# Mutating a nanobody against an alkylphosphonate utilization protein

The target was an alkylphosphonate utilization protein from Flavobacteriaceae, possibly a single domain of it.

Target sequence: EDDENKVIHRDVNGVILSTGDSVVLIKDLKVKGSSMVAKQGTSVRNIRLDHENAEYIEGRVDGQTIVIITQYVKKI

Starting nanobody, numbered sequentially along the chain: QVKLEESGGGLVQAGGSLRLSCAASERTFSIYAMAWFRQAPGAEREFVAVIRWSGGSTYYADSVKGRFTISRDNAKVTVYLQMNNLKREDTAVYFCAVITPVGITNLEGSADYWGQGTQVTVSS

Every structure and outcome here came from computational prediction, and none was measured at the bench.

## T105G

The T105G variant had weaker predicted binding than the starting design, which served as the first reference. In the binder's CDR3, T105 had rested against target K32 and formed a backbone hydrogen bond with target V67. With glycine there, the model could not place the nanobody reliably. Glycine can make the same backbone bond, but it has no side chain and adds flexibility, which may have loosened this stretch of the loop.

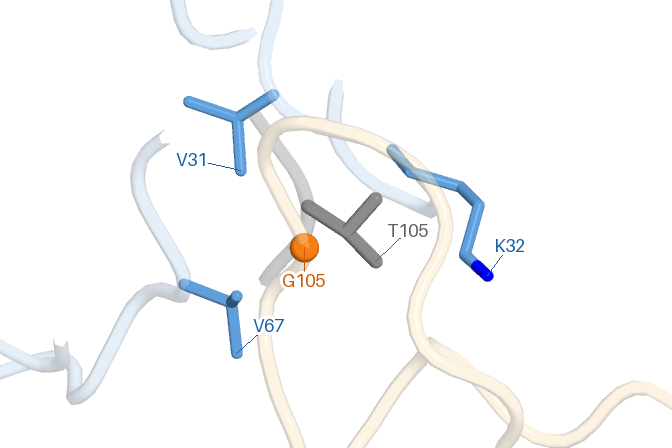
T105G near target V31, K32 and V67, with the old side chain in gray, the new one in orange and target residues in blue. Throughout, dashed lines are the polar contacts of just the one model drawn; the text counts only contacts that most of the models share.

## R52K + S110D

Predicted binding was also weaker with R52K + S110D. The binder's R52, in CDR2, had formed a salt bridge with target E58, despite lying near the like charge of target R48. In CDR3, S110 had leaned on target K32. Lysine kept the positive charge, and aspartate might have complemented K32, yet no dependable binding position emerged. The pair did not reveal which mutation was responsible.

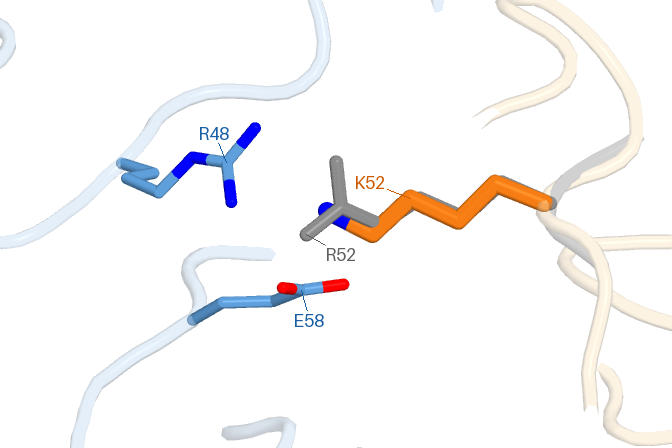
R52K beside target R48 and E58, with the variant overlaid on the earlier design's pose.

## G109Y

G109Y weakened predicted binding. The binder's G109, in CDR3, had only grazed target G33, and the tyrosine variant gave no trustworthy complex. Glycine needs little room and permits backbone angles that other residues resist, so an aromatic ring may have crowded the site or reshaped the loop.

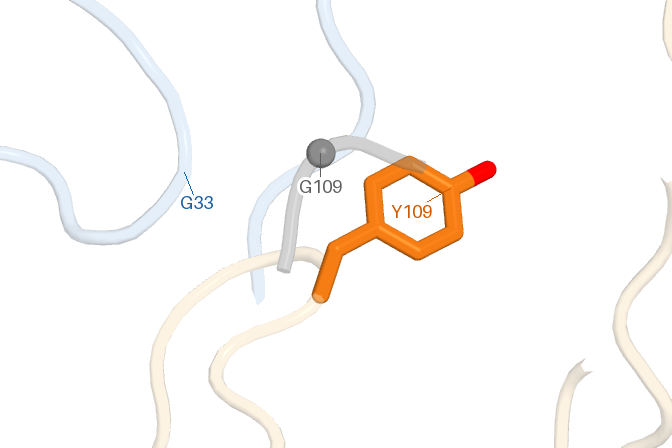
G109Y near target G33, with the variant overlaid on the earlier design's pose.

## I104L + T105L

With I104L + T105L, predicted binding fell below the reference. The binder's I104 had nestled among target L29, V31, I66 and I68 while its backbone bonded to target K32, and T105 had paired with target V67. The double mutant's placement was uncertain. Both original residues branch at the beta carbon, which favors an extended backbone, and leucine branches farther out. That change of shape could have disturbed the packing or the pairing, though neither mutation was tested alone.

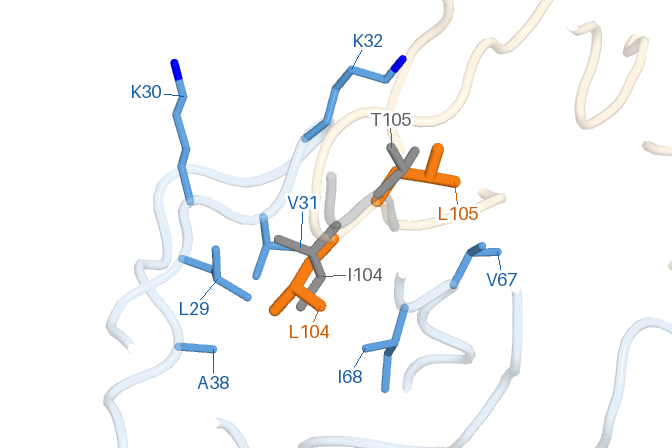
I104L + T105L among target residues including L29, V31, K32, V67 and I68.

## P101V + E108N

The combination P101V + E108N, both in CDR3, gave weaker predicted binding. The binder's P101 had lain against target Y56 and V67, with a backbone hydrogen bond to Y56, while E108 had just brushed target T65. The model found no convincing arrangement for the variant. Losing proline's rigidity or glutamate's charge might have mattered, but the two effects could not be separated.

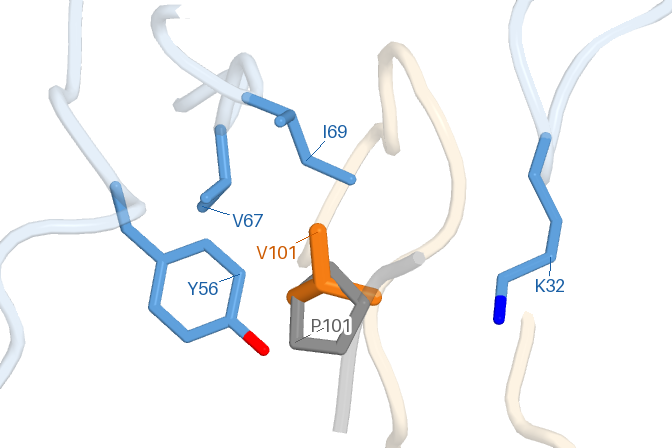
P101V near target K32, Y56, V67 and I69.

## G103N

Predicted binding dropped with G103N. The binder's G103 had made a main-chain hydrogen bond with target I69, part of the run of backbone pairing between CDR3 and a target strand. Asparagine left the complex poorly defined. With the two backbones so close, there may have been little space for a side chain.

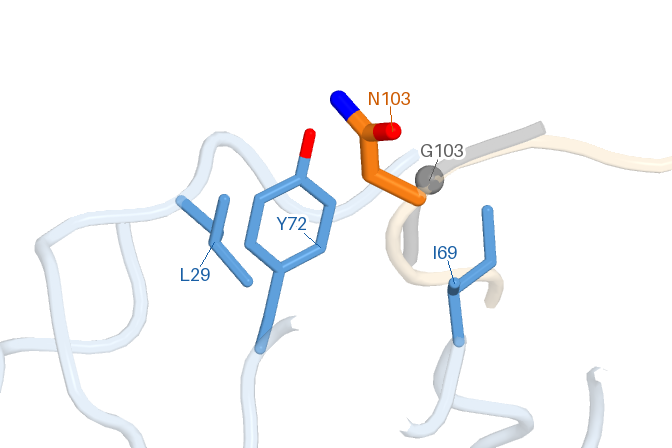
G103N alongside target L29, I69 and Y72.

## G103H

G103H likewise came out weaker in predicted binding. It put a bulkier, aromatic side chain where the binder's glycine had paired with target I69, and again no reliable pose was found. Similar results from an amide and a ring suggested a need for glycine's size or backbone freedom.

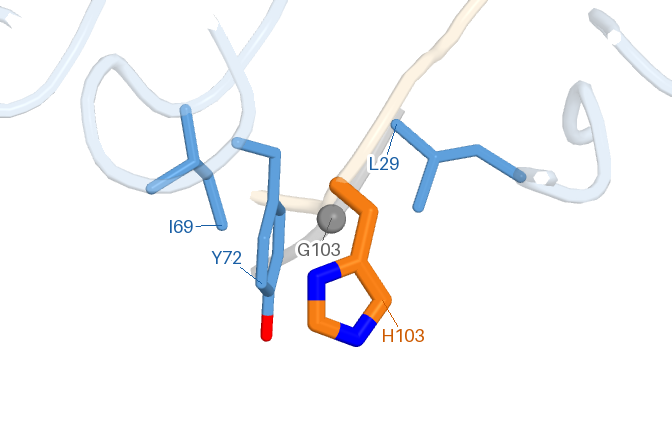
G103H alongside target L29, I69 and Y72.

## S54I + G103R

For S54I + G103R, predicted binding was weaker than the reference. In CDR2, the binder's S54 had touched and hydrogen-bonded to target E52, and isoleucine has no hydroxyl to offer. Arginine meanwhile replaced the glycine next to target I69. The model could not settle on an interface. This fitted the other results at binder position 103, although S54I may have contributed.

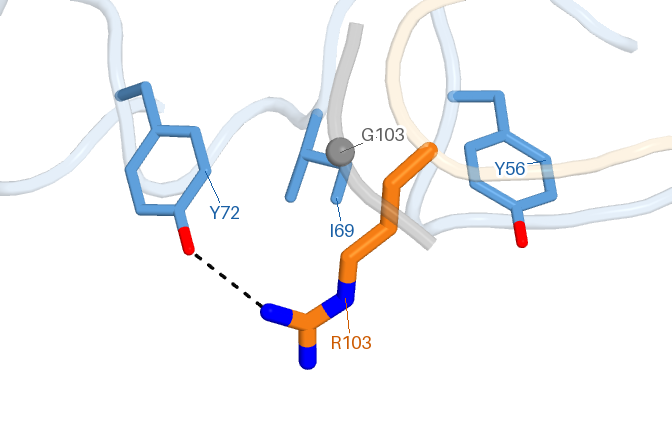
G103R near target Y56, I69 and Y72.

## S110R

S110R reduced predicted binding. The binder's small, neutral S110 had sat against target K32, and the arginine variant could not be positioned with confidence. A long positive side chain next to a lysine could have brought both crowding and repulsion. The earlier variant containing S110D had also fared worse, so there was no evidence that a negative charge would help instead.

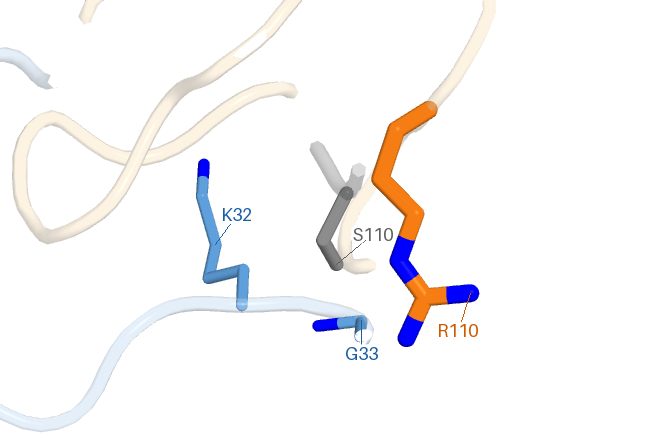
S110R beside target K32 and G33.

## Y32L + T105S

Y32L + T105S made predicted binding stronger, and this variant became the reference. In CDR1, the binder's Y32 had contacted target D50, Y56, E58 and V67 and hydrogen-bonded to E58. The smaller leucine touched only Y56. In CDR3, S105 kept the backbone bond to target V67 but gave up threonine's contact with target K32.

Other contacts shifted too. The binder's R52 gained a salt bridge with target D50 and packing against target V67, and binder G55 gained a backbone hydrogen bond to target E52. Binder P101 lost its packing on target Y56 and V67, along with its bond to Y56. One plausible reading was that removing the tyrosine ring let R52 reach further into the acidic patch, but neither mutation could be credited alone.

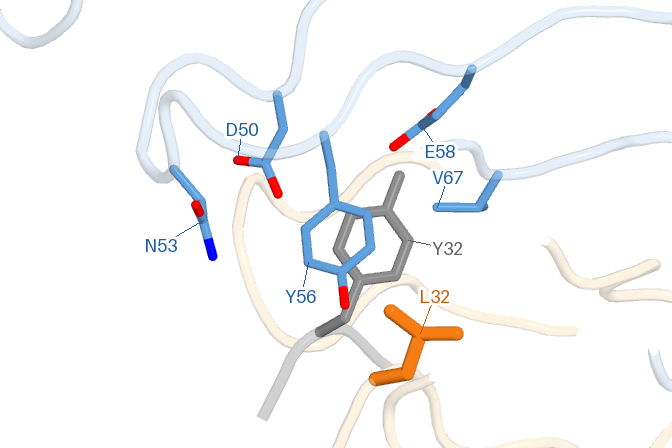
Y32L facing target D50, N53, Y56, E58 and V67.

## T58E

Adding T58E strengthened predicted binding again, and it was carried into the new reference. The binder's position 58, in CDR2, made only glancing contact with target R48, whether it held threonine or glutamate. Elsewhere, binder L32 picked up packing against target V67, while binder T100 lost a backbone hydrogen bond to target K32. Longer-range attraction between the glutamate and target R48 may have helped, but no salt bridge appeared, and the contacts did not clearly explain the gain.

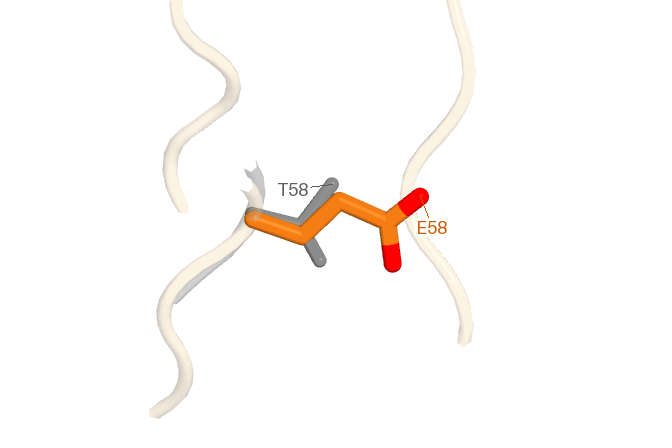
T58E on the binder, with no target residue near enough to be drawn.

## E58T + S105D

Predicted binding was much weaker with E58T + S105D, and the complex could no longer be modelled reliably. The first mutation undid the binder's recently gained glutamate near target R48. The second put a charge on the residue whose backbone paired with target V67. Aspartate suits extended strands poorly and is costly to bury, so it may have disrupted that pairing. The reversal probably shared the blame, since threonine at binder position 58 had already proved less favorable.

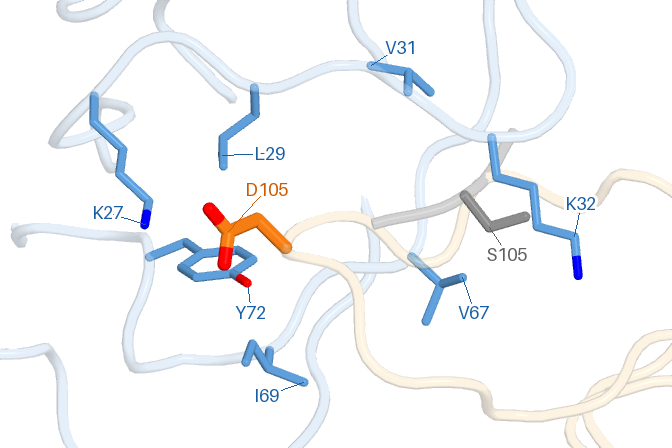
S105D among target residues including V31, K32, V67 and I69, with the variant overlaid on the earlier design's pose.

## R52K

On its own, R52K made predicted binding far weaker. The binder's R52 had formed salt bridges with both target D50 and target E58. Lysine kept the bridge to D50 and packed against target Y56, E58 and V67, but lost the bridge to E58. Binder L32 also lost contact with target V67, and binder V102 lost a backbone bond to target Y56, while binder T100 regained its bond to target K32.

Arginine's broad guanidinium group can engage neighboring carboxylates together more easily than lysine's compact amine. That difference probably mattered here, since the charge was unchanged.

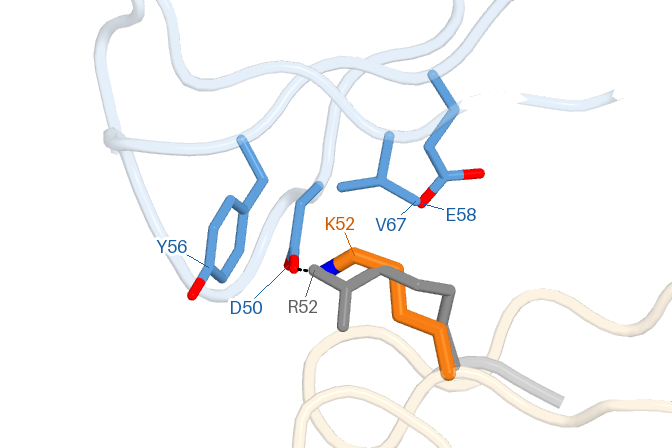
R52K facing target D50, Y56, E58 and V67.

## R52S

R52S also weakened predicted binding sharply. Serine had neither the charge nor the length to reproduce the binder arginine's salt bridges with target D50 and E58, and no credible pose remained. Together with the lysine result, this suggested that the site depended on arginine's reach and geometry as well as its charge.

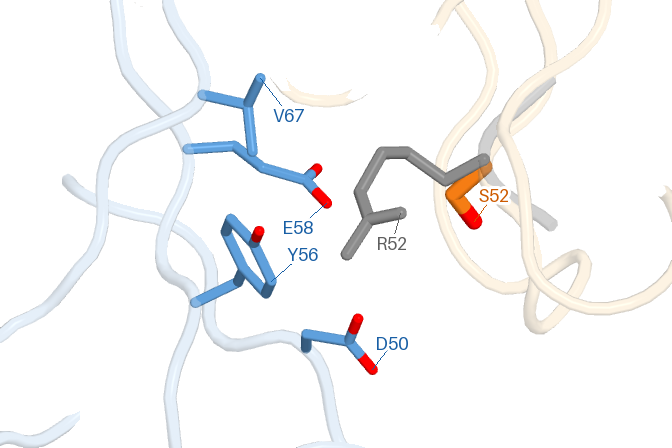
R52S near target D50, Y56, E58 and V67, with the variant overlaid on the earlier design's pose.

## L107K

A large loss of predicted binding followed L107K. In CDR3, the binder's L107 had covered target V67 while its backbone hydrogen-bonded to target T65. The lysine variant's position on the target was unresolved. A charged side chain was probably a poor substitute for leucine against the nonpolar valine.

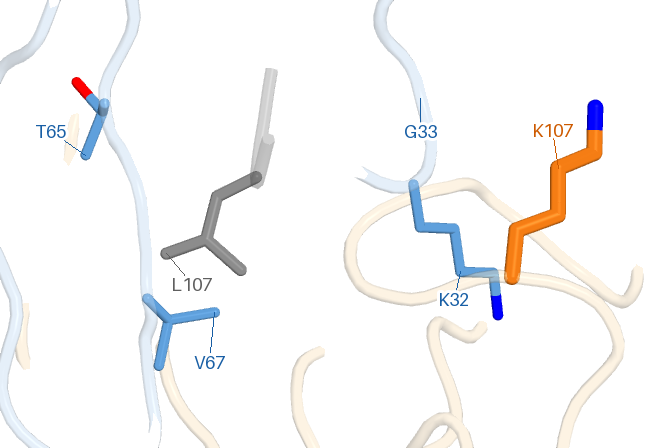
L107K near target K32, G33, T65 and V67, with the variant overlaid on the earlier design's pose.

## G109L

With G109L, predicted binding was far weaker than the reference. The binder's glycine had made only marginal contact with target G33, yet leucine, like tyrosine before it, left the model without a dependable complex. Both results pointed to a need for compactness or unusual backbone angles. A residue that hardly meets the target may still shape the loop that does.

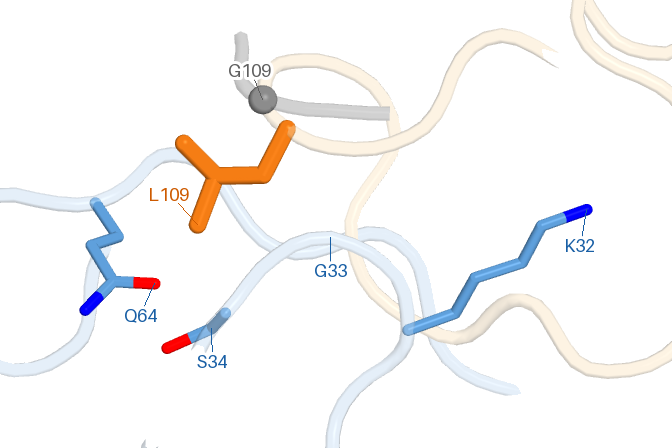
G109L near target K32, G33, S34 and Q64, with the variant overlaid on the earlier design's pose.

## V102A

V102A gave stronger predicted binding and joined the reference. The binder's V102, in CDR3, had packed against target K32 and made a backbone hydrogen bond to target Y56. Alanine kept the K32 contact without the Y56 bond. Binder T100 recovered its backbone bond to target K32, and binder N106 lost contact with target G33. The smaller side chain may have let the loop settle around the lysine, though these exchanges did not fully account for the improvement.

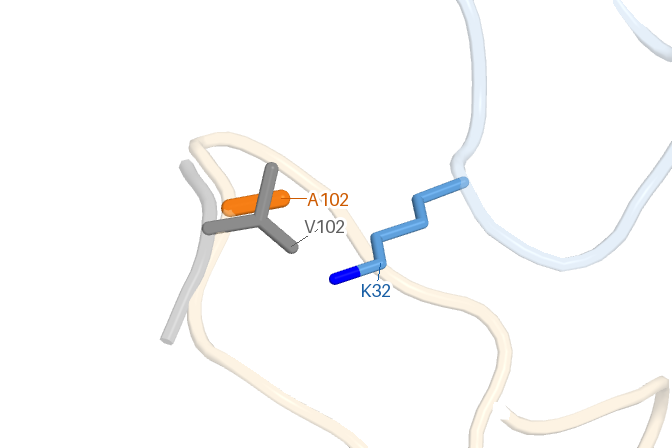
V102A beside target K32.

## P101Y

P101Y weakened predicted binding, so the reference stayed unchanged. The binder's P101 had by then only skimmed target K32 and Y56. Tyrosine packed against Y56 and hydrogen-bonded to target D50 and N53, while binder S54 and N106 gained contact with target E52 and G33, respectively.

In exchange, binder L32 lost its packing on target Y56, binder R52 its packing on target E58, and binder G55 its backbone bond to target E52. The ring may have won its contacts by displacing useful neighbors. Proline's rigidity may also have mattered, which would fit the earlier variant containing P101V.

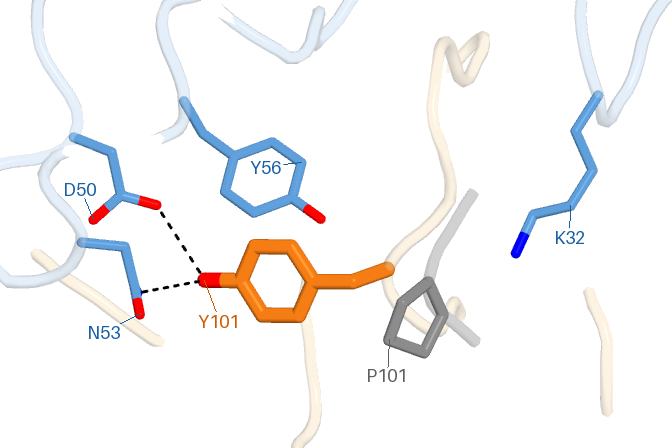
P101Y near target K32, D50, N53 and Y56.

## The final design

The best design combined Y32L + T58E + V102A + T105S. Its predicted binding was much stronger than that of the starting nanobody, and its interface was modelled with confidence.

Final sequence: QVKLEESGGGLVQAGGSLRLSCAASERTFSILAMAWFRQAPGAEREFVAVIRWSGGSEYYADSVKGRFTISRDNAKVTVYLQMNNLKREDTAVYFCAVITPAGISNLEGSADYWGQGTQVTVSS

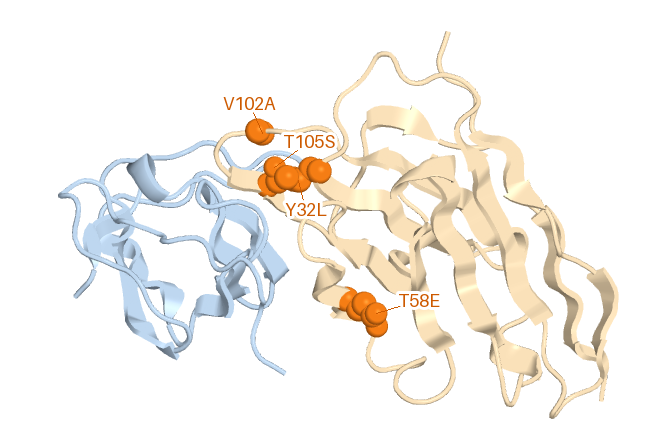
The whole final complex, with the target in pale blue, the binder in pale orange and the side chains that differ from the start as orange spheres.

## What this target wants from a binder

The predictions favored a CDR3 that paired backbone to backbone with the target. Binder G103, S105 and L107 bonded to target I69, V67 and T65, respectively, while binder I104 and N106 bonded to the main chain of target K32. Hydrophobic side chains accompanied this pairing, with binder I104 among target L29, V31, I66 and I68, and binder L107 over target V67. Binder T100, A102 and D112 gathered around target K32, with D112 supplying a salt bridge, and binder E108 formed another with target R60.

In CDR2, the predictions favored arginine at binder position 52, spanning target D50 and E58. Polar neighbors supported it, with binder S54 bonding to target D50, S57 to target E58, and Y59 to target R48 and E58. Glutamate was preferred to threonine at binder position 58, as was alanine to valine at 102. Leucine at binder position 32, against target Y56 and V67, and serine at 105 were favored as a pair.

The modelled results argued against replacing the binder's R52, even with lysine, and against adding side chains at G103 or G109. They also disfavored lysine at binder position 107, arginine at 110, tyrosine at 101 and glycine at 105. Overall, they favored keeping the CDR3 backbone pairing and the arginine's salt bridges intact, with little added bulk around them.